Antibody Fv variants against pyocin activator protein PrtN

The target is pyocin activator protein PrtN from Pseudomonadota: MKTEFVLLACYEKPLIPLETFCTDIMGIKLQTARNRIAAGTFPVPLTRTGSSPMVHISDAAKYIDQQRESAA

The starting antibody Fv, numbered sequentially along each chain, is: VH: QVQLQQSGPRLVRPSQTLSLTCAISGDSISSSSSSWSWIRQSPSRGLEWLGRTNPGSSGSNYYAVSVKSRITVNPDTSRNQFTLQLNSVTPEDTALYYCARYSYDDEEDDLRFYWGQGTLVTVSS VL: QSALTQPASVSGSPGQSITISCTGTSSDVRNMLYVSWYQQHPDKAPKVLLYWVSQRPSGVSSRFSGSKSGNTASLTISGLQAEDQADYHCSSNDKNNRLVFGGGTKLTVL

All structures and binding effects described here are computed predictions, not measurements.

Introducing VL Y34F in the first step leaves predicted affinity about unchanged. VL Tyr34 rests against target Ile37 and Leu46. The phenylalanine variant cannot be placed reliably, so we can only tentatively infer that the hydroxyl adds little. The starting design remains the parent sequence.

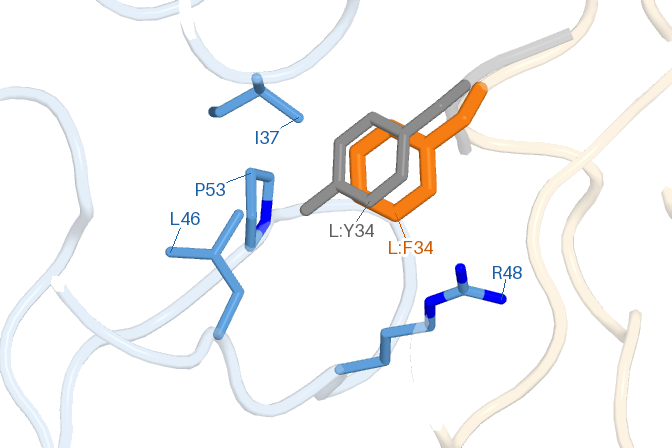
VL Y34F near target Ile37, Leu46, Arg48 and Pro53, with the old side chain gray, the new one orange and target residues blue. Dashes in these pictures mark polar contacts in a single prediction; the text counts only contacts that most of the models share.

With VL W52D, the binder is expected to bind more tightly. The tryptophan lies against target Arg34 and Ile37, whereas aspartate forms a salt bridge with Arg34 and a hydrogen bond to Gln31. Charge pairing plausibly helps, but the whole pose also shifts, and VH Tyr104 moves its hydrogen bond from target Arg36 to Asn35. This variant becomes the parent sequence.

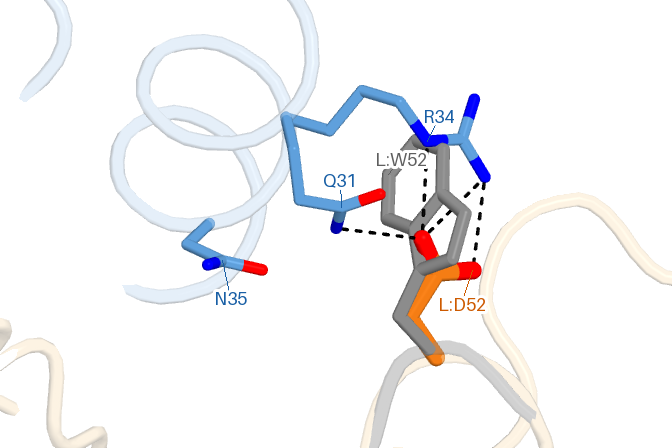
VL W52D near target Gln31, Arg34 and Asn35, with the old binder overlaid on the new pose.

Predicted binding under VH S32R + VH S35T + VL Y34R + VL D52N is greatly impaired, and no reliable pose emerges. Asparagine cannot keep the salt bridge to target Arg34, and arginine at VL 34 may repel that same residue. With four replacements at once, none can be singled out, and none is kept.

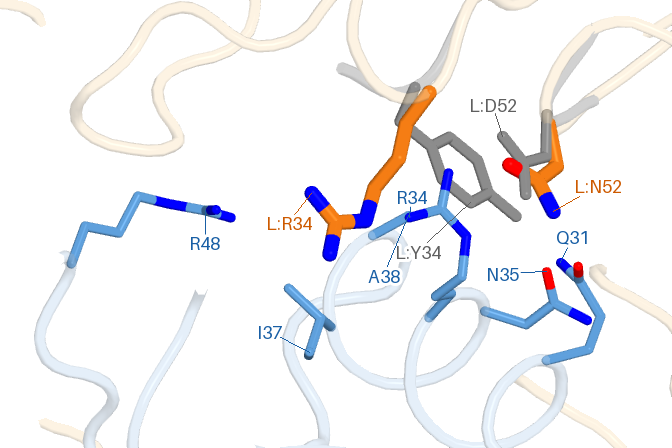
VL Y34R + VL D52N overlaid on the earlier pose, near target Gln31, Arg34, Asn35 and Arg48.

Introducing VH R52E sharply decreases predicted affinity. In the parent sequence, VH Arg52 lies against target Gly40. Glutamate shortens the side chain and reverses its charge, but without a trustworthy model of the complex we cannot say which matters. Arginine stays.

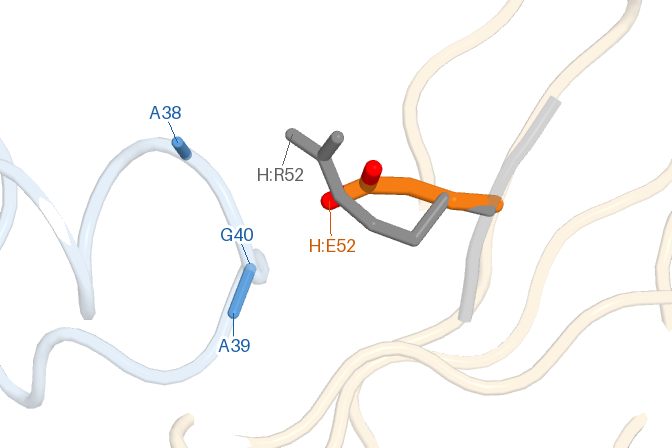
VH R52E overlaid on the earlier pose, near target Ala38, Ala39 and Gly40.

With VL Y34D, tighter binding is expected. In the parent sequence, the tyrosine contacts target Arg34, Asn35 and Ala38 on a helix. Aspartate instead forms a salt bridge with target Arg48 in a loop, while VL Asn31 and VL Asn97 gain hydrogen bonds to that loop's backbone at Gly50 and Leu46. The charge pair probably helps anchor the loop, and the replacement joins the parent sequence.

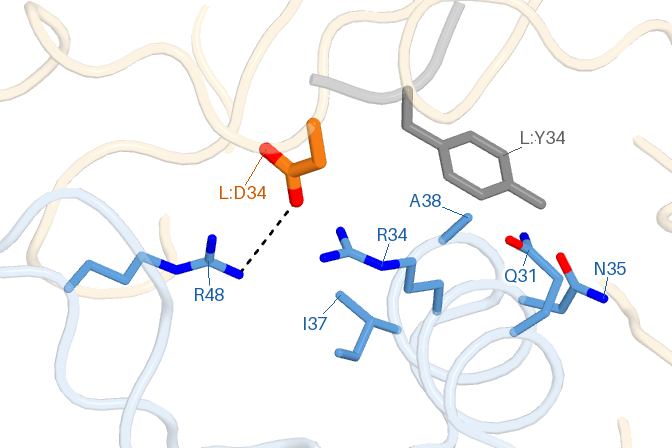
VL Y34D near target Arg34, Asn35, Ala38 and Arg48.

Modelled binding under VH Y104N is impaired. The tyrosine lies along target Asn35 and Arg36 and hydrogen-bonds to Asn35. Asparagine still touches both, adds target Ala39 and bonds to Thr41 instead, while VH Asp109 gains a salt bridge to target Lys29. These contacts do not explain the loss, though the broad aromatic face may cover the helix better. Tyrosine is retained.

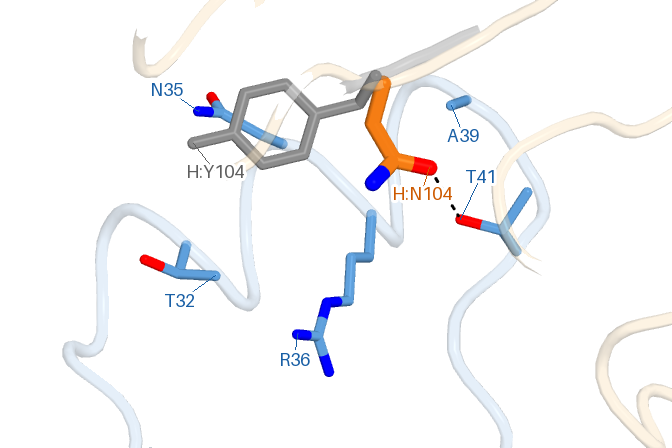
VH Y104N near target Asn35, Arg36, Ala39 and Thr41.

Introducing VH L111H greatly decreases predicted affinity. Leucine sits against target Asn35 and Ala39, whereas histidine finds no lasting contact. The pose shifts, and the salt bridge from VH Asp106 to target Arg36 is lost. A polar ring seems a poor substitute for an aliphatic side chain here, and it is not kept.

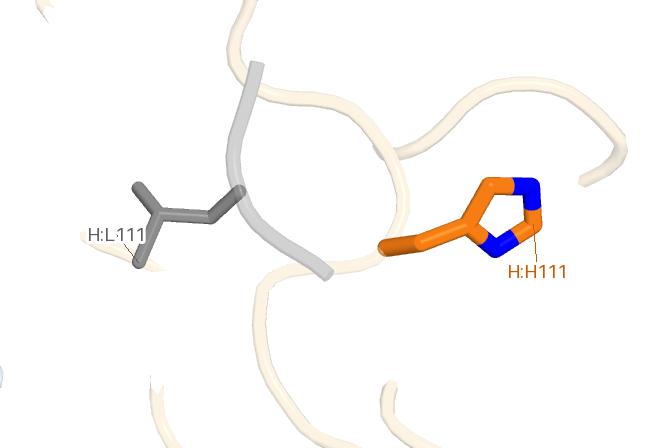
VH L111H with the old binder overlaid on the new pose and no target residue close enough to draw.

With VH S35N + VH Y104R + VH L111I + VL N31D, the binder is expected to bind far less tightly. The original residues all contact the target, three of them through hydrogen bonds. Arginine at VH 104 might repel target Arg36, but the pose is uncertain and the effects cannot be separated. The parent sequence stands.

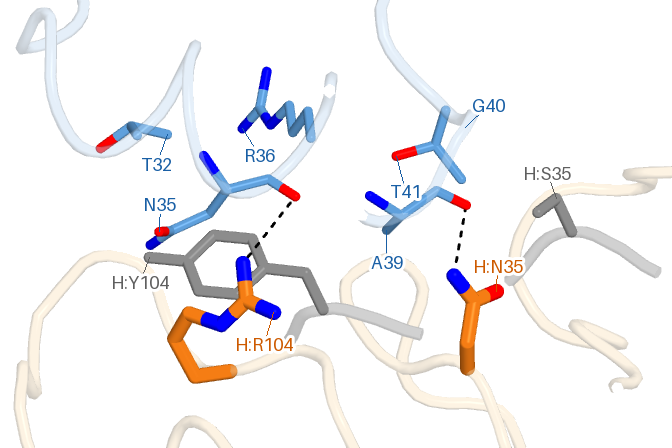
VH Y104R + VH S35N near target Asn35, Arg36, Ala39 and Gly40.

Predicted binding under VH Y102H is impaired. Both rings rest on target Ala39, so the contacts offer no explanation. Tyrosine stays.

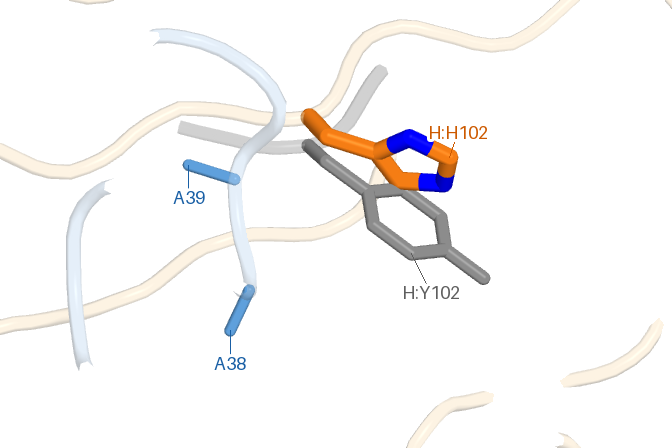
VH Y102H near target Ala38 and Ala39.

Introducing VH Y102A leaves computed affinity about unchanged. Alanine still reaches target Ala39, so the ring appears dispensable, and histidine's penalty may reflect its polarity more than its size. The parent sequence keeps tyrosine.

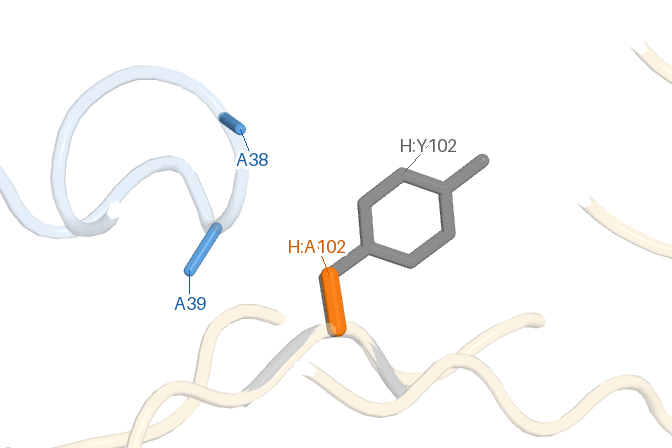
VH Y102A near target Ala38 and Ala39.

With VL L33I, the binder is expected to bind about as tightly. Leucine contacts target Arg48, Ser52 and Pro53, and isoleucine contacts Ser51 and Pro53. Either isomer apparently gives the proline an adequate nonpolar partner. Leucine is retained.

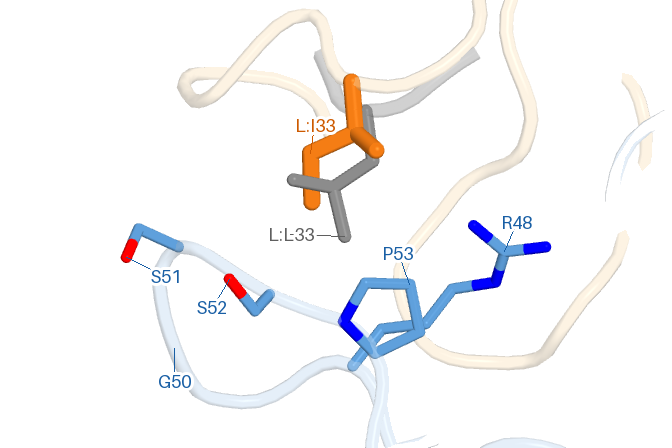
VL L33I near target Arg48, Ser51, Ser52 and Pro53.

Modelled binding under VH S33Q + VH S35N + VL Y51D + VL N97E is severely impaired. In the parent sequence, VH Ser33 and VL Tyr51 only graze the target, while VH Ser35 hydrogen-bonds to the backbone of target Ala39 and VL Asn97 bonds to target Leu46 and Arg48. Crowding at these closer contacts is one possible cause, but there is no dependable pose to check. The set is dropped.

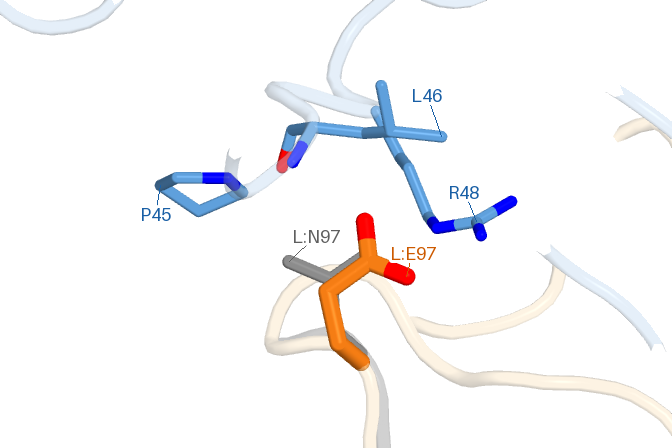
VL N97E overlaid on the earlier pose, near target Pro45, Leu46 and Arg48.

Introducing VL L33I + VL D34K + VL Y51R + VL N93P sharply decreases predicted affinity and leaves the pose unresolved. Lysine puts a positive charge where aspartate pairs with target Arg48, which is probably unfavorable. The added arginine or the rigid proline could also contribute, whereas VL L33I alone is neutral. None is carried forward.

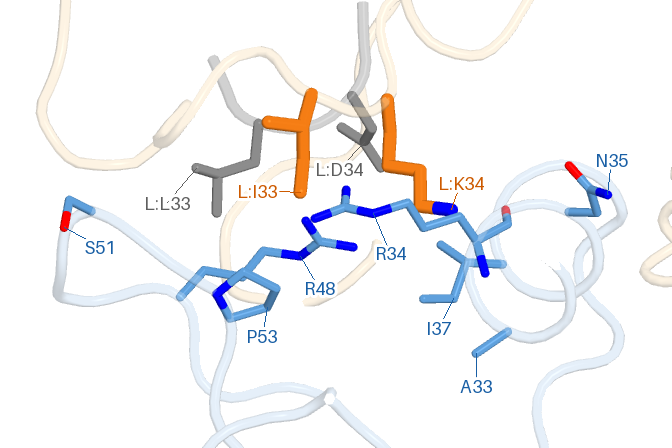
VL L33I + VL D34K overlaid on the earlier pose, near target Arg34, Ile37, Arg48 and Pro53.

With VH S35I, much weaker binding is expected. The serine sits against target Gly40 and bonds to the backbone of Ala39. The variant has no reliable pose, but so close an approach to the backbone probably leaves little room for a bulky, branched side chain. Serine stays.

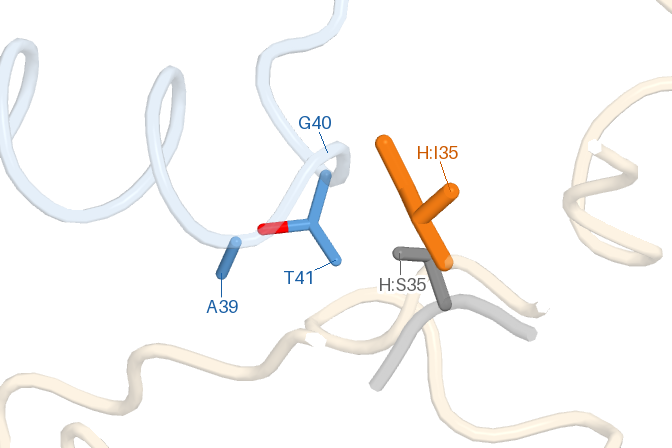
VH S35I overlaid on the earlier pose, near target Ala39, Gly40 and Thr41.

Predicted binding under VL N97D is preserved. Asparagine hydrogen-bonds to target Arg48 and the backbone of Leu46, and aspartate exchanges these bonds for a salt bridge with Arg48. The trade appears roughly even, and the parent sequence is unchanged.

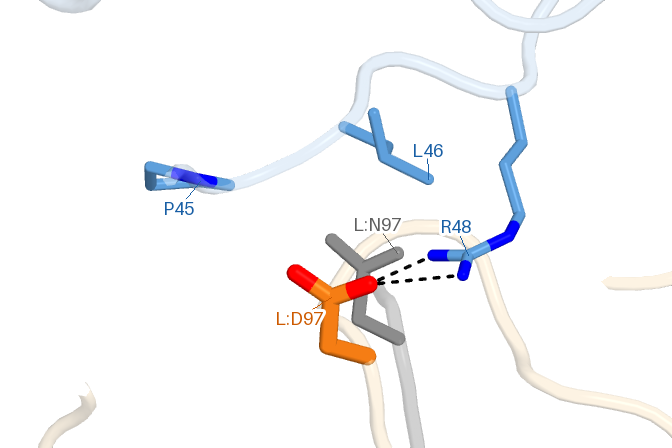
VL N97D near target Pro45, Leu46 and Arg48.

Introducing VH R52S + VH S103V + VH L111V + VL N97D greatly decreases computed affinity, and the binder cannot be placed with confidence. Losing VH Arg52 beside target Gly40 would fit the result for VH R52E, but this step does not isolate it from the other replacements. The set is not kept.

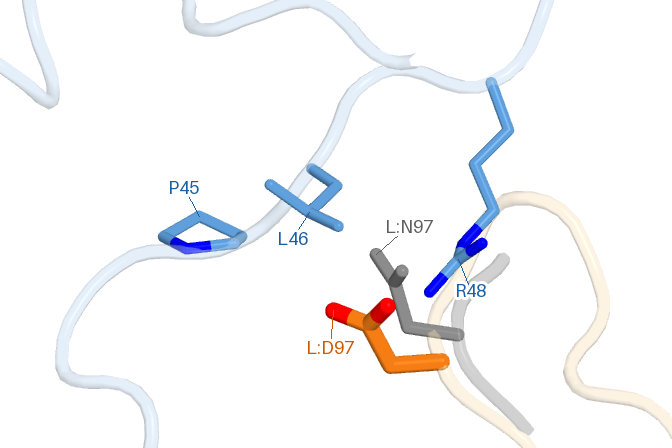
VL N97D overlaid on the earlier pose, near target Pro45, Leu46 and Arg48.

With VH S35A + VH S57G + VH L111V + VL D52W, the binder is expected to bind more tightly. VH Ala35 gives up the hydrogen bond to target Ala39, VH Gly57 loses a glancing contact with target Thr41, and VH Val111 keeps the contact with target Asn35 but not Ala39. The restored VL Trp52 gives up aspartate's polar contacts, covers target Arg34, Ile37 and Pro53, and bonds to the Arg34 backbone. VH Tyr104 loses its hydrogen bond but spreads onto target Ala39 and Thr41.

Broader packing may outweigh the lost polar contacts, though no single replacement can take the credit. Since aspartate is preferred to tryptophan in the second step, the choice at VL 52 may depend on the surrounding residues. All four replacements enter the parent sequence.

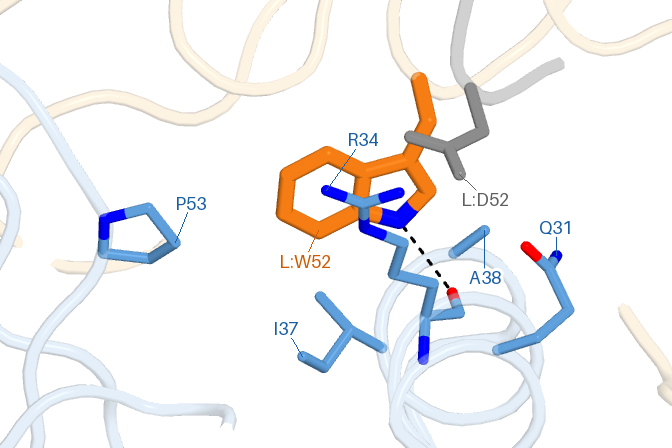
VL D52W near target Gln31, Arg34, Ile37 and Pro53.

Predicted binding under VL D34W is greatly impaired, with no dependable pose. Tryptophan cannot form the salt bridge to target Arg48 and adds considerable bulk, either of which could account for the loss. Aspartate stays.

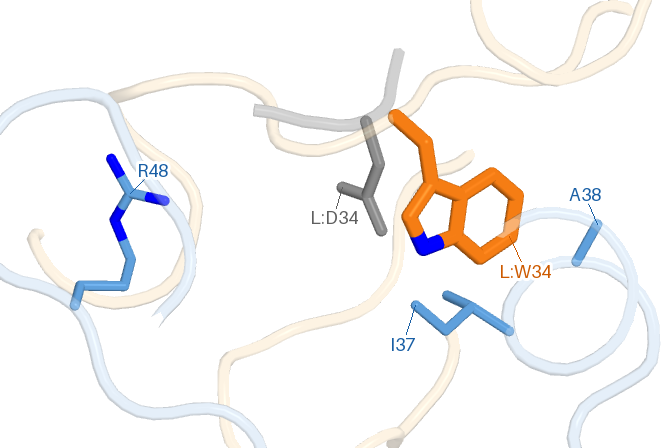
VL D34W near target Ile37, Ala38 and Arg48.

The best design overall carries VH S35A + VH S57G + VH L111V + VL Y34D, with VL Trp52 as at the start. Its interface is modelled with confidence, and it is predicted to bind far better than the starting design.

Its sequence is: VH: QVQLQQSGPRLVRPSQTLSLTCAISGDSISSSSSAWSWIRQSPSRGLEWLGRTNPGGSGSNYYAVSVKSRITVNPDTSRNQFTLQLNSVTPEDTALYYCARYSYDDEEDDVRFYWGQGTLVTVSS VL: QSALTQPASVSGSPGQSITISCTGTSSDVRNMLDVSWYQQHPDKAPKVLLYWVSQRPSGVSSRFSGSKSGNTASLTISGLQAEDQADYHCSSNDKNNRLVFGGGTKLTVL

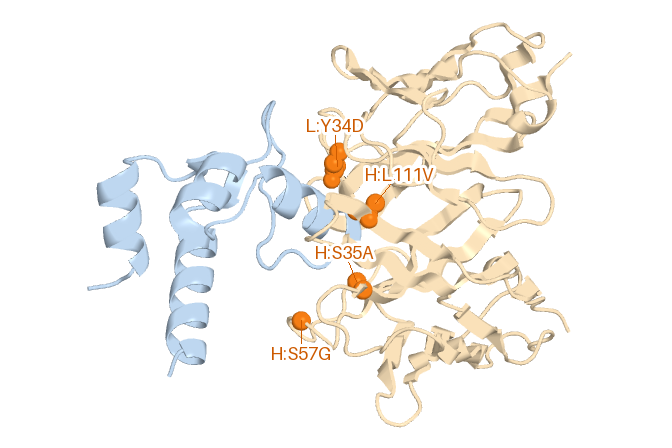
The whole final complex, with the target pale blue, the binder pale orange and side chains that differ from the start as orange spheres.

The predictions favor a binder that holds both the target helix around Asn35 and the loop around Arg48. At the loop, the clearest preference is for aspartate at VL 34, paired with target Arg48. It is supported by backbone hydrogen bonds from VL Asn31, leucine or isoleucine at VL 33, and asparagine or aspartate at VL 97. Along the helix, the predictions favor tyrosine at VH 104 and an aliphatic residue at VH 111, with VH Arg52 beside target Gly40. VH Asp106 and VH Asp109 pair with target Arg36 and Lys29, although neither is varied here. VL 52 can meet target Arg34 with tryptophan or aspartate, depending on context, and VH 35 is best kept small.

The predictions disfavor isoleucine at VH 35, glutamate at VH 52, asparagine at VH 104, histidine at VH 102 or VH 111, and tryptophan at VL 34. New positive charges facing this arginine-rich surface also look unfavorable, though that evidence comes only from combined replacements.